# Antibody Fv variants against a KTSC domain-containing protein

The target was a KTSC domain-containing protein from Pseudomonadota, possibly just one domain of it. All structures and binding effects here are model predictions, not experimental findings.

Target sequence: MNTETKERPVIAMDKVESSQIAAIGHHPETNTLAIQFAARSGTGSIYHYSNFTAEDFAAFKGAESIGSHFGKVIKPNPEKYPFVKVWPALPEAV

Starting design: VH: EVQLVESGGGLVQPGGSLRLSCAASGFEIEDAFIHWVRQSPGKGLEWVARIFLEFDIIRYADSVKGRFTISADTSKNTAYLQMNSLRAEDTAIYYCSRDSLERNLIFAYWGQGTLVTVSS VL: DIQMTQSPILLSASVGDRVTITCRASQDIQNSVAWYQQRTNGSPRLLIYSASRRQSGVPSRFSGSRSGTDFTLTISSLQPEDIADYYCQQLNSAPYTFGAGTKVEIK

A model of the two together, with the target as the first chain:
Amino acid sequence: MNTETKERPVIAMDKVESSQIAAIGHHPETNTLAIQFAARSGTGSIYHYSNFTAEDFAAFKGAESIGSHFGKVIKPNPEKYPFVKVWPALPEAV
Amino acid sequence: EVQLVESGGGLVQPGGSLRLSCAASGFEIEDAFIHWVRQSPGKGLEWVARIFLEFDIIRYADSVKGRFTISADTSKNTAYLQMNSLRAEDTAIYYCSRDSLERNLIFAYWGQGTLVTVSS
Amino acid sequence: DIQMTQSPILLSASVGDRVTITCRASQDIQNSVAWYQQRTNGSPRLLIYSASRRQSGVPSRFSGSRSGTDFTLTISSLQPEDIADYYCQQLNSAPYTFGAGTKVEIK
């Protein structure tokens, strides 16, 4: 039986003070960062970032500017922190 | 069905300019990394540039930095490669490629390519 | 820049043979390697990603493996439609460099 699934961890997120980012969360068992981005209208997109350790999350959460840390440390490094948009869900071929 | 169609190749003189297009269908171009890769007899396959439009994540190979600009237009679902100050060594077939949406930075889909010839 | 040294340049084999193509990375790149097939007048086609994972729609005779910085693409039983050029690529860091390629032909 094929048990391969596309399920993602459910990650609780806390609101943060940032013009770019509405909320962040971390799932330490899978080293997964969740970011919900701010939107001008409606609900912002949610992305999951891989390879994001508890130490990485502590640094991000404790940063003087959440938006600046994302833009300087996380966003420019897609090889280190691969990511996927988890909401809105992306269409997949069956 | 995911498809990528390159266009805009042709013959151009050294120092000239050309804009390549990568028309996407079956997905929204802002949701994926789009890469340009070129292939020539002398250098084989050579990665040129990448863009992830939603976050404006852009990177260029050193050989083209300052001369080429990657961009995208969501209203046309199309990525572009603006090539300026063209040189003979830029002669190649240019492909666009898309990642897997579940695993970025792998070259899962490729277009058919468009030929750019830079010659006097 | 990370170099990917691919060998052999040319490989002649019979239908049914086991074929092995090797790439060596100039530094540790973990599993960040992809393998591509390119038939004459065709575009590259992804076969293997993450060193050993087979892309959807790729026949099971294709497999990939890693030993340190040495990476191998194996075709367990060569078929006539496997005549093509094959390329490895590292995806650990930009620039995402390719091997020089291996031409596979049938004897």
């Amino acid at each position: 039986m094929n048990t391969e699934t596309k399920e993602r961890p459910v990650i609780a997120m806390d609101k943060v003070e940032s013009s770019q980012i509405a909320a962040i969360g971390h799932h330490p068992e899978t080293n997964t960062l969740a970011i919900q981005f701010a939107a001008r209208s409606g609900t912002g997109s949610i992305y999951h970032y891989s390879n994001f350790t508890a130490e990485d999350f502590a640094a991000f959460k404790g940063a003087e500017s959440i938006g600046s840390h994302f833009g300087k440390v996380i966003k420019p490094n897609p090889e280190k922190y691969p990511f996927v948009k988890v909401w809105p869900a992306l269409p997949e071929a069956v | 069905e995911v498809q990528l169609v390159e266009s805009g190749g042709g013959l151009v003189q050294p120092g000239g300019s050309l804009r390549l297009s990568c028309a996407a269908s079956g997905f929204e171009i802002e949701d994926a990394f789009i890469h340009w890769v070129r292939q020539s007899p002398g250098k084989g396959l050579e990665w040129v540039a990448r863009i992830f439009l939603e976050f404006d994540i852009i990177r260029y190979a050193d050989s083209v930095k300052g001369r080429f600009t990657i961009s995208a237009d969501t209203s046309k679902n199309t990525a572009y490669l603006q090539m300026n100050s063209l040189r003979a060594e830029d002669t190649a077939i240019y492909y666009c490629s898309r990642d897997s949406l579940e695993r970025n930075l792998i070259f899962a889909y490729w277009g058919q390519g468009t030929l750019v010839t830079v010659s006097s | 820049d990370i170099q990917m040294t691919q060998s052999p340049i040319l490989l002649s084999a019979s239908v049914g043979d086991r074929v092995t193509i090797t790439c060596r990375a100039s530094q540790d790149i973990q599993n960040s390697v992809a393998w591509y097939q390119q038939r004459t007048n065709g575009s590259p086609r992804l076969l293997i990603y993450s060193a050993s994972r087979r892309q959807s729609g790729v026949p099971s005779r294709f497999s990939g493996s890693r030993s340190g910085t040495d990476f191998t693409l194996t075709i367990s039983s060569l078929q006539p439609e496997d005549i093509a050029d094959y390329y490895c690529q590292q995806l650990n860091s930009a620039p995402y460099t390719f091997g020089a390629g291996t031409k596979v032909e049938i004897k």

H: and L: mark the binder's heavy and light chains, each numbered sequentially; unprefixed residues are the target's.

The starting design sat mainly on its heavy-chain loops. H:Phe33, H:Phe52, H:Phe55 and H:Ile57 gathered around strand residue Phe83, while H:Leu105 lay against Pro78 and Glu79. Salt bridges joined H:Asp31 to Lys85, H:Arg50 to Glu79 and H:Glu102 to Lys6, and L:Tyr96 hydrogen-bonded to Glu79. Each variant was built on the best design so far, called the baseline.

## 1. H:Arg103→Asn

H:Arg103, in CDR-H3, had no stable contact with the target. Relative to the baseline, the substitution left the predicted interaction about the same, and it was not kept. Asparagine found no partner either, suggesting that this charge mattered little. Elsewhere, H:Arg50 gained contact with Pro78.

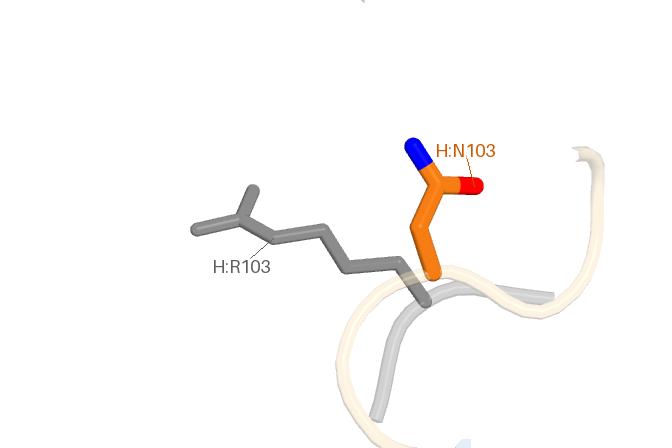
H:Arg103→Asn, with no target residue near enough to draw; close-ups show old side chains in gray, new ones in orange and target residues in blue. Here and below, any dashes link polar atoms that lie close in one sampled model; the text follows the consensus of the predictions, so the two can differ.

## 2. H:Glu54→Asp and H:Asn104→His

H:Glu54, in CDR-H2, grazed Tyr47, and H:Asn104, in CDR-H3, hydrogen-bonded to the Phe83 backbone. The prediction placed the pair below the baseline, so it was dropped. Histidine kept the bond and added packing against Phe83 and Val84, while aspartate only brushed Tyr47 and Lys85. These contacts did not explain the decline, and neither substitution could be singled out.

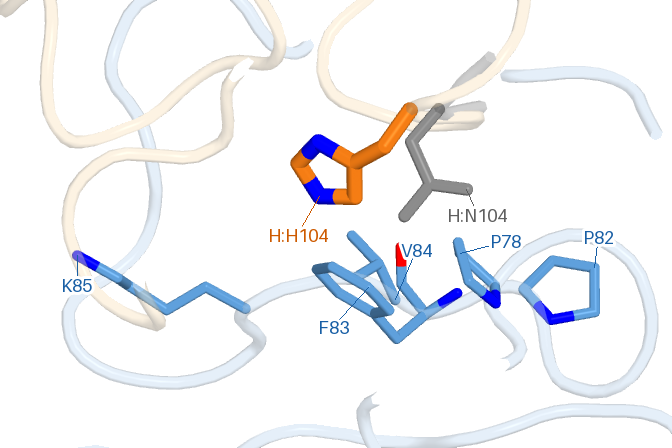
H:Asn104→His beside Pro78, Pro82, Phe83, Val84 and Lys85.

## 3. H:Ile57→His

H:Ile57, in CDR-H2, rested against Phe83 and the helix residue Lys75. This variant was predicted to bind far more weakly than the baseline and was discarded. No reliable pose emerged. A polar ring may have fitted poorly where a branched aliphatic side chain had nestled.

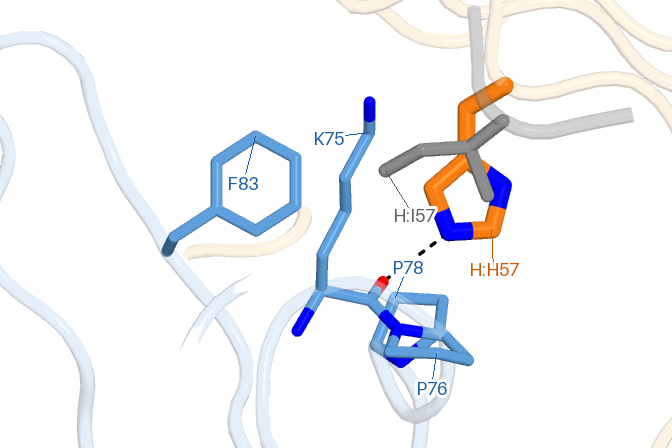
H:Ile57→His with Lys75, Pro76, Pro78 and Phe83.

## 4. L:Leu91→Arg

L:Leu91, in CDR-L3, had only glancing contact with Glu79. Arginine made the predicted interaction neither clearly stronger nor weaker, and the baseline stood. The new positive charge formed no salt bridge with Glu79, perhaps because it was poorly placed to reach the carboxylate.

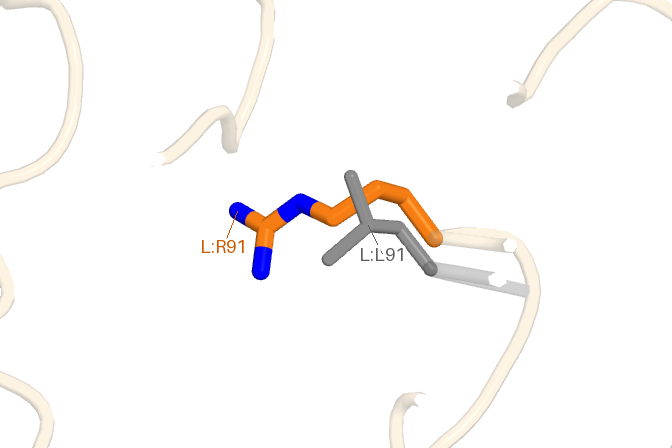
L:Leu91→Arg, with no target residue close enough to show.

## 5. L:Leu91→Tyr

The same leucine, at the fringe of Glu79, was replaced with an aromatic residue. The prediction placed this variant above the baseline, and L:Tyr91 was carried forward. Tyrosine still hardly touched Glu79, but H:Asn104 gained packing against Pro82. The benefit may have been indirect, with the ring supporting CDR-H3 in a way that leucine and arginine did not.

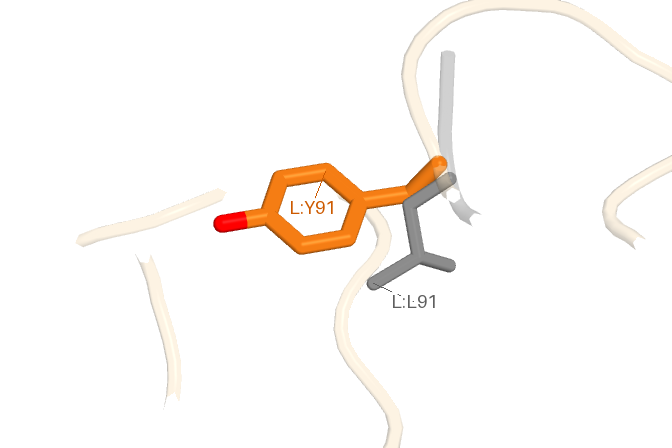
L:Leu91→Tyr, with no target residue within drawing range.

## 6. H:Arg50→Lys

H:Arg50, in CDR-H2, formed a salt bridge with Glu79. The lysine variant was expected to bind far more weakly than the baseline and was set aside. It could not be placed on the target with confidence. Charge alone was apparently insufficient: arginine's longer reach and flat guanidinium group can engage a carboxylate in ways lysine cannot.

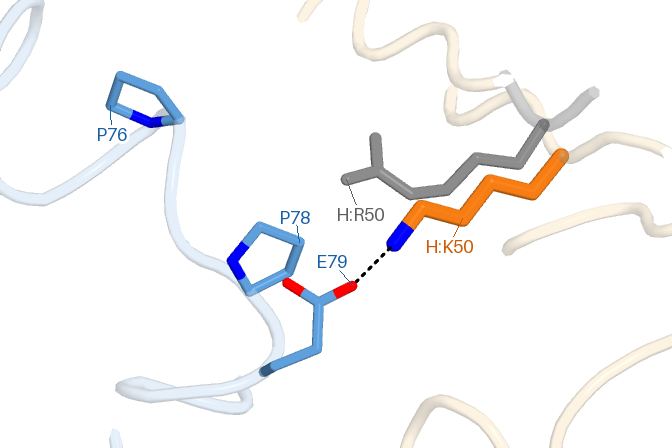
H:Arg50→Lys near Pro76, Pro78 and Glu79.

## 7. L:Ser93→Asn

L:Ser93, in CDR-L3, skimmed Glu79. Relative to the baseline, asparagine left predicted binding essentially unchanged and was not retained. Its contact was equally marginal, so the amide seemingly had little to engage.

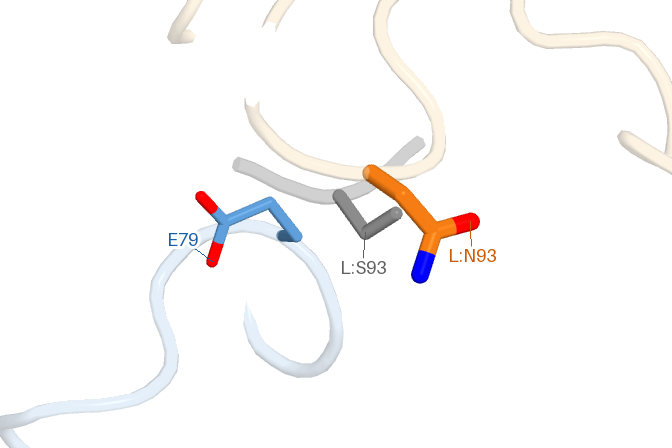
L:Ser93→Asn next to Glu79.

## 8. H:Leu101→Phe

H:Leu101, in CDR-H3, lay against the loop residue Leu90. Phenylalanine came out level with the baseline in the prediction, so leucine stayed. The ring reached Pro91 and Ala93 as well as Leu90. Extra packing near the target's C-terminus may have been worth little if that stretch is mobile.

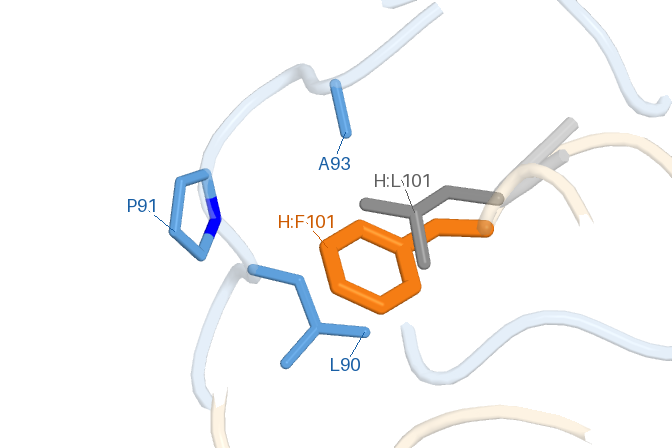
H:Leu101→Phe with Leu90, Pro91 and Ala93.

## 9. H:Phe52→Gln and H:Asn104→Val

H:Phe52, in CDR-H2, packed against Phe83, while H:Asn104 touched Pro82 and bonded to the Phe83 backbone. This variant was predicted to bind more weakly than the baseline and was dropped. Glutamine still met Phe83 and H:Ile57 gained Pro78, but valine held no stable contact. Losing either the aromatic ring or the hydrogen-bonding amide could have been responsible.

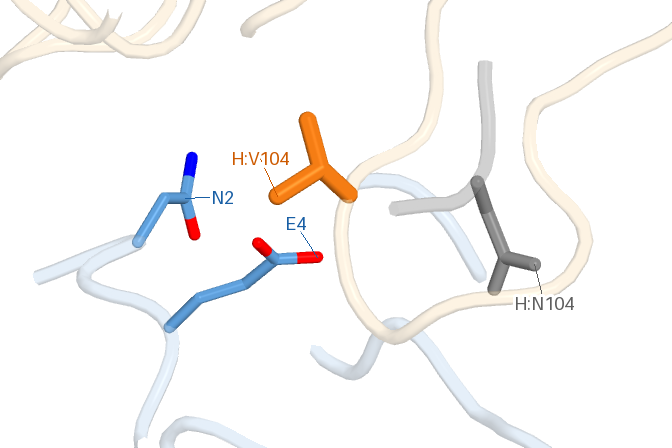
H:Asn104→Val, with the old binder overlaid on the new pose and Asn2 and Glu4 drawn.

## 10. H:Phe55→Leu

H:Phe55, in CDR-H2, sat against Phe37, Tyr47, Lys75 and Phe83. Leucine made the predicted interaction stronger and joined the baseline. It kept all the aromatic partners and met Lys75 through a backbone hydrogen bond. Neighboring H:Glu54 gained hydrogen bonds to Ser45 and Tyr47 and a salt bridge with Lys85, although H:Leu101 lost Leu90. The smaller side chain probably let the loop settle where the glutamate could engage.

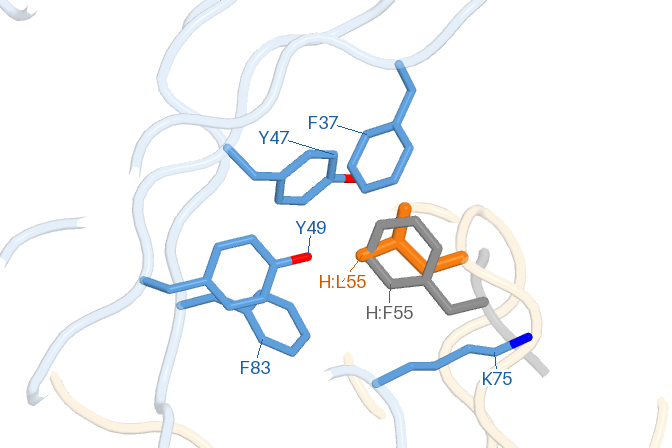
H:Phe55→Leu among Phe37, Tyr47, Tyr49, Lys75 and Phe83.

## 11. H:Asp31→Trp and H:Glu54→Leu

H:Asp31, in CDR-H1, paired with Lys85 and touched Leu90. H:Glu54 shared Lys85 and bonded to Ser45 and Tyr47. The prediction put this variant far below the baseline, and it was discarded. Its pose was unreliable. Replacing both acidic partners of Lys85 with hydrophobic residues likely dismantled the polar network, though their separate costs remained unknown.

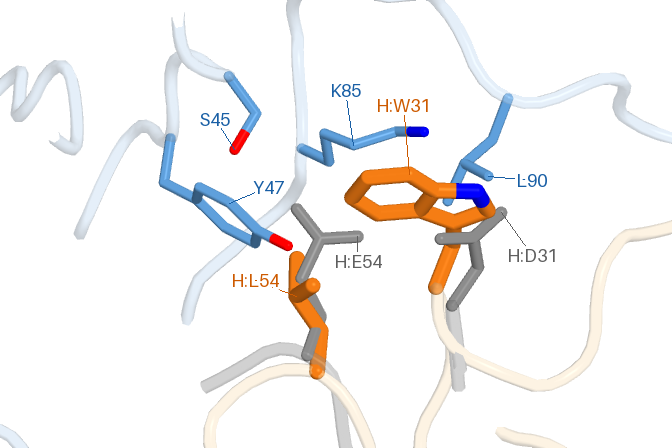
H:Asp31→Trp and H:Glu54→Leu with Ser45, Tyr47, Lys85 and Leu90.

## 12. H:Phe33→Trp and H:Asp56→Glu

H:Phe33, in CDR-H1, covered Pro78 and Phe83, and H:Asp56, in CDR-H2, had a backbone hydrogen bond with Lys75. Modelled binding was weaker than for the baseline, so neither substitution was kept. Tryptophan retained the same partners, but glutamate only grazed Lys75. Either the bulkier ring or the longer acid might have shifted CDR-H2 enough to break that bond.

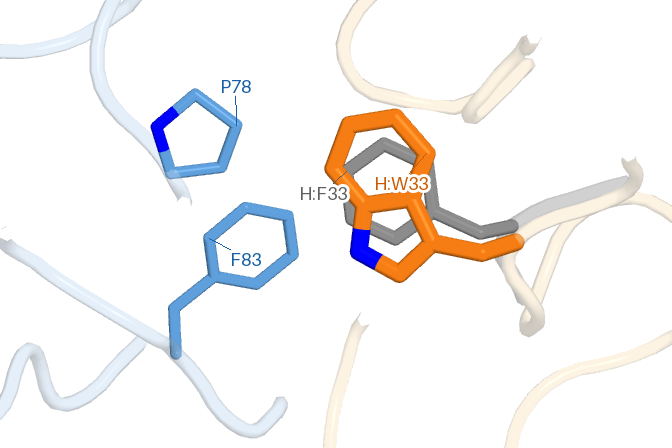
H:Phe33→Trp against Pro78 and Phe83.

## 13. H:Leu101→Tyr and L:Ala94→Leu

H:Leu101 now only brushed Glu92 and Ala93, and L:Ala94, in CDR-L3, lightly touched Glu79. Together the substitutions weakened the predicted interaction, and the baseline stood. Tyrosine packed against Leu90 and Glu92, H:Glu102 gained a salt bridge with Arg8, and leucine remained marginal at Glu79. The contacts offered no explanation for the loss.

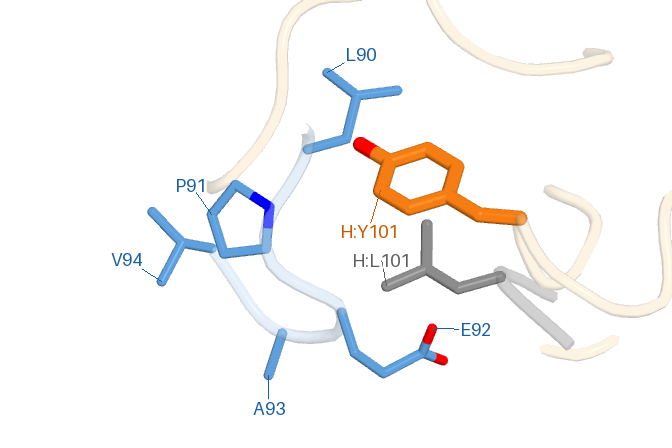
H:Leu101→Tyr alongside Leu90, Pro91, Glu92, Ala93 and Val94.

## 14. L:Ser93→Gly

This substitution removed the serine side chain bordering Glu79. The prediction put glycine on a par with the baseline, and serine stayed. Contact remained minimal. With serine, asparagine and glycine all comparable, this side chain appeared to contribute little.

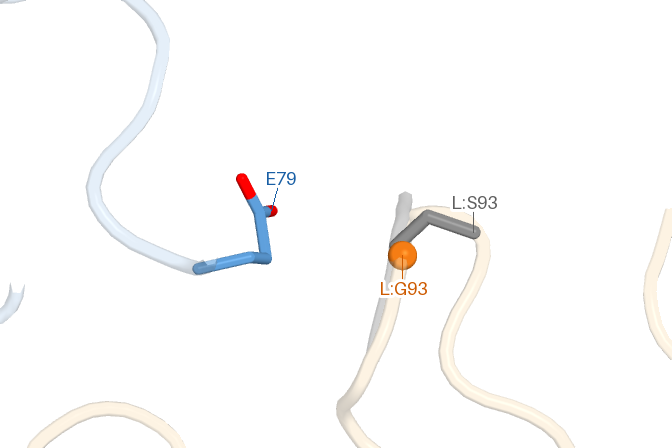
L:Ser93→Gly near Glu79.

## 15. H:Ile57→Phe

H:Ile57 occupied the space between Lys75 and Phe83. The phenylalanine variant was predicted to bind far more weakly than the baseline and was dropped. As with histidine, no dependable pose was found. Since polar and nonpolar rings fared alike, the constraint was probably shape or size.

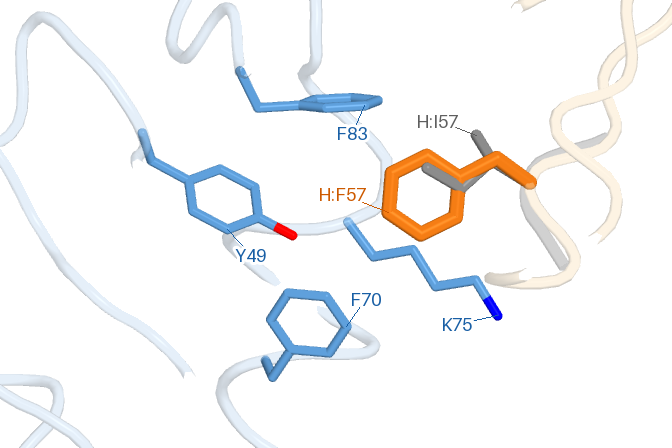
H:Ile57→Phe with Tyr49, Phe70, Lys75 and Phe83.

## 16. H:Phe52→Tyr and H:Leu101→Tyr

H:Phe52 by now lay against Tyr47 and Phe83, while H:Leu101 skirted Glu92 and Ala93. The pair strengthened predicted binding relative to the baseline, and both were carried forward. H:Tyr52 kept its packing and added a hydrogen bond to Tyr47, and H:Tyr101 contacted Leu90. The new bond was a plausible contributor, especially as H:Tyr101 had also appeared in the less favorable variant 13, but neither substitution was tested alone.

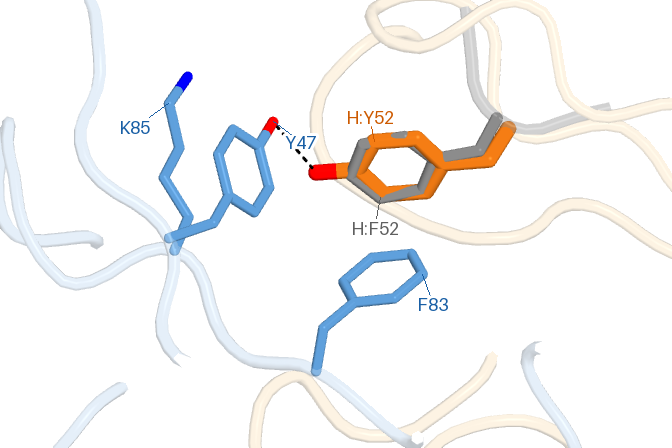
H:Phe52→Tyr with Tyr47, Phe83 and Lys85.

## 17. H:Glu102→Asp

H:Glu102, in CDR-H3, formed a salt bridge with Arg8. The prediction placed aspartate about level with the baseline, and it was not adopted. The shorter acid scarcely reached Arg8, and H:Arg50 lost contact with Pro78. The salt bridge, possibly exposed to solvent, therefore seemed dispensable.

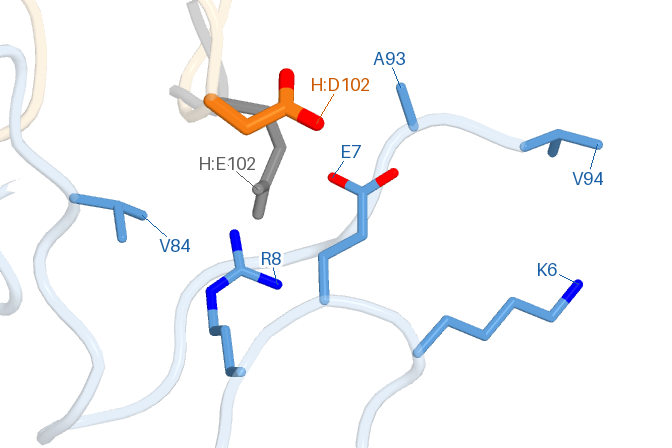
H:Glu102→Asp near Lys6, Glu7, Arg8, Val84, Ala93 and Val94.

## The final design

Variant 16 was the best overall, carrying L:Leu91→Tyr, H:Phe55→Leu, H:Phe52→Tyr and H:Leu101→Tyr. It was predicted to bind far better than the starting design, with a confidently modelled interface.

Final design: VH: EVQLVESGGGLVQPGGSLRLSCAASGFEIEDAFIHWVRQSPGKGLEWVARIYLELDIIRYADSVKGRFTISADTSKNTAYLQMNSLRAEDTAIYYCSRDSYERNLIFAYWGQGTLVTVSS VL: DIQMTQSPILLSASVGDRVTITCRASQDIQNSVAWYQQRTNGSPRLLIYSASRRQSGVPSRFSGSRSGTDFTLTISSLQPEDIADYYCQQYNSAPYTFGAGTKVEIK

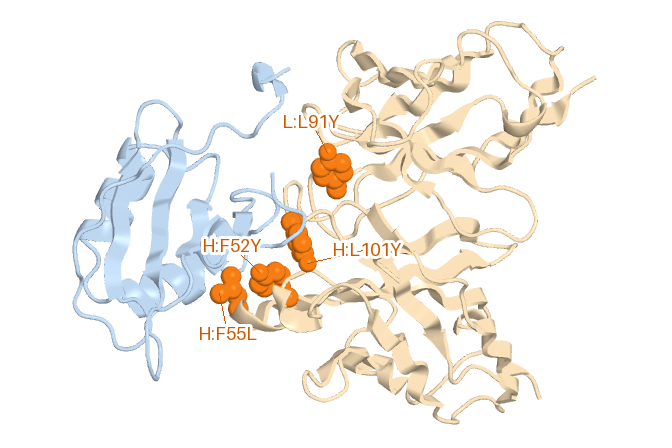
The final complex, with the target in pale blue, the binder in pale orange and side chains that differ from the start as orange spheres.

## What this target wants from a binder

The predictions favored a closely fitted hydrophobic cluster around Phe83: phenylalanine at H:33, leucine at H:55 against Phe37 and Tyr47, and isoleucine at H:57 beside Lys75. The best design added tyrosine at H:52, which both packed and hydrogen-bonded to Tyr47.

Around this core, they favored arginine at H:50 for Glu79, accompanied by L:Tyr96 and H:Leu105, and the acidic pair H:Asp31 and H:Glu54 for Lys85. H:Asp56 and H:Asn104 supplied hydrogen bonds at Lys75 and Phe83. Tyrosine was preferred at L:91 despite little direct contact, whereas L:93, H:102 and H:103 tolerated the substitutions tried, and extra packing from H:101 brought no consistent gain.

The predictions argued most strongly against rings at H:57, lysine at H:50, and hydrophobic replacement of both acids facing Lys85.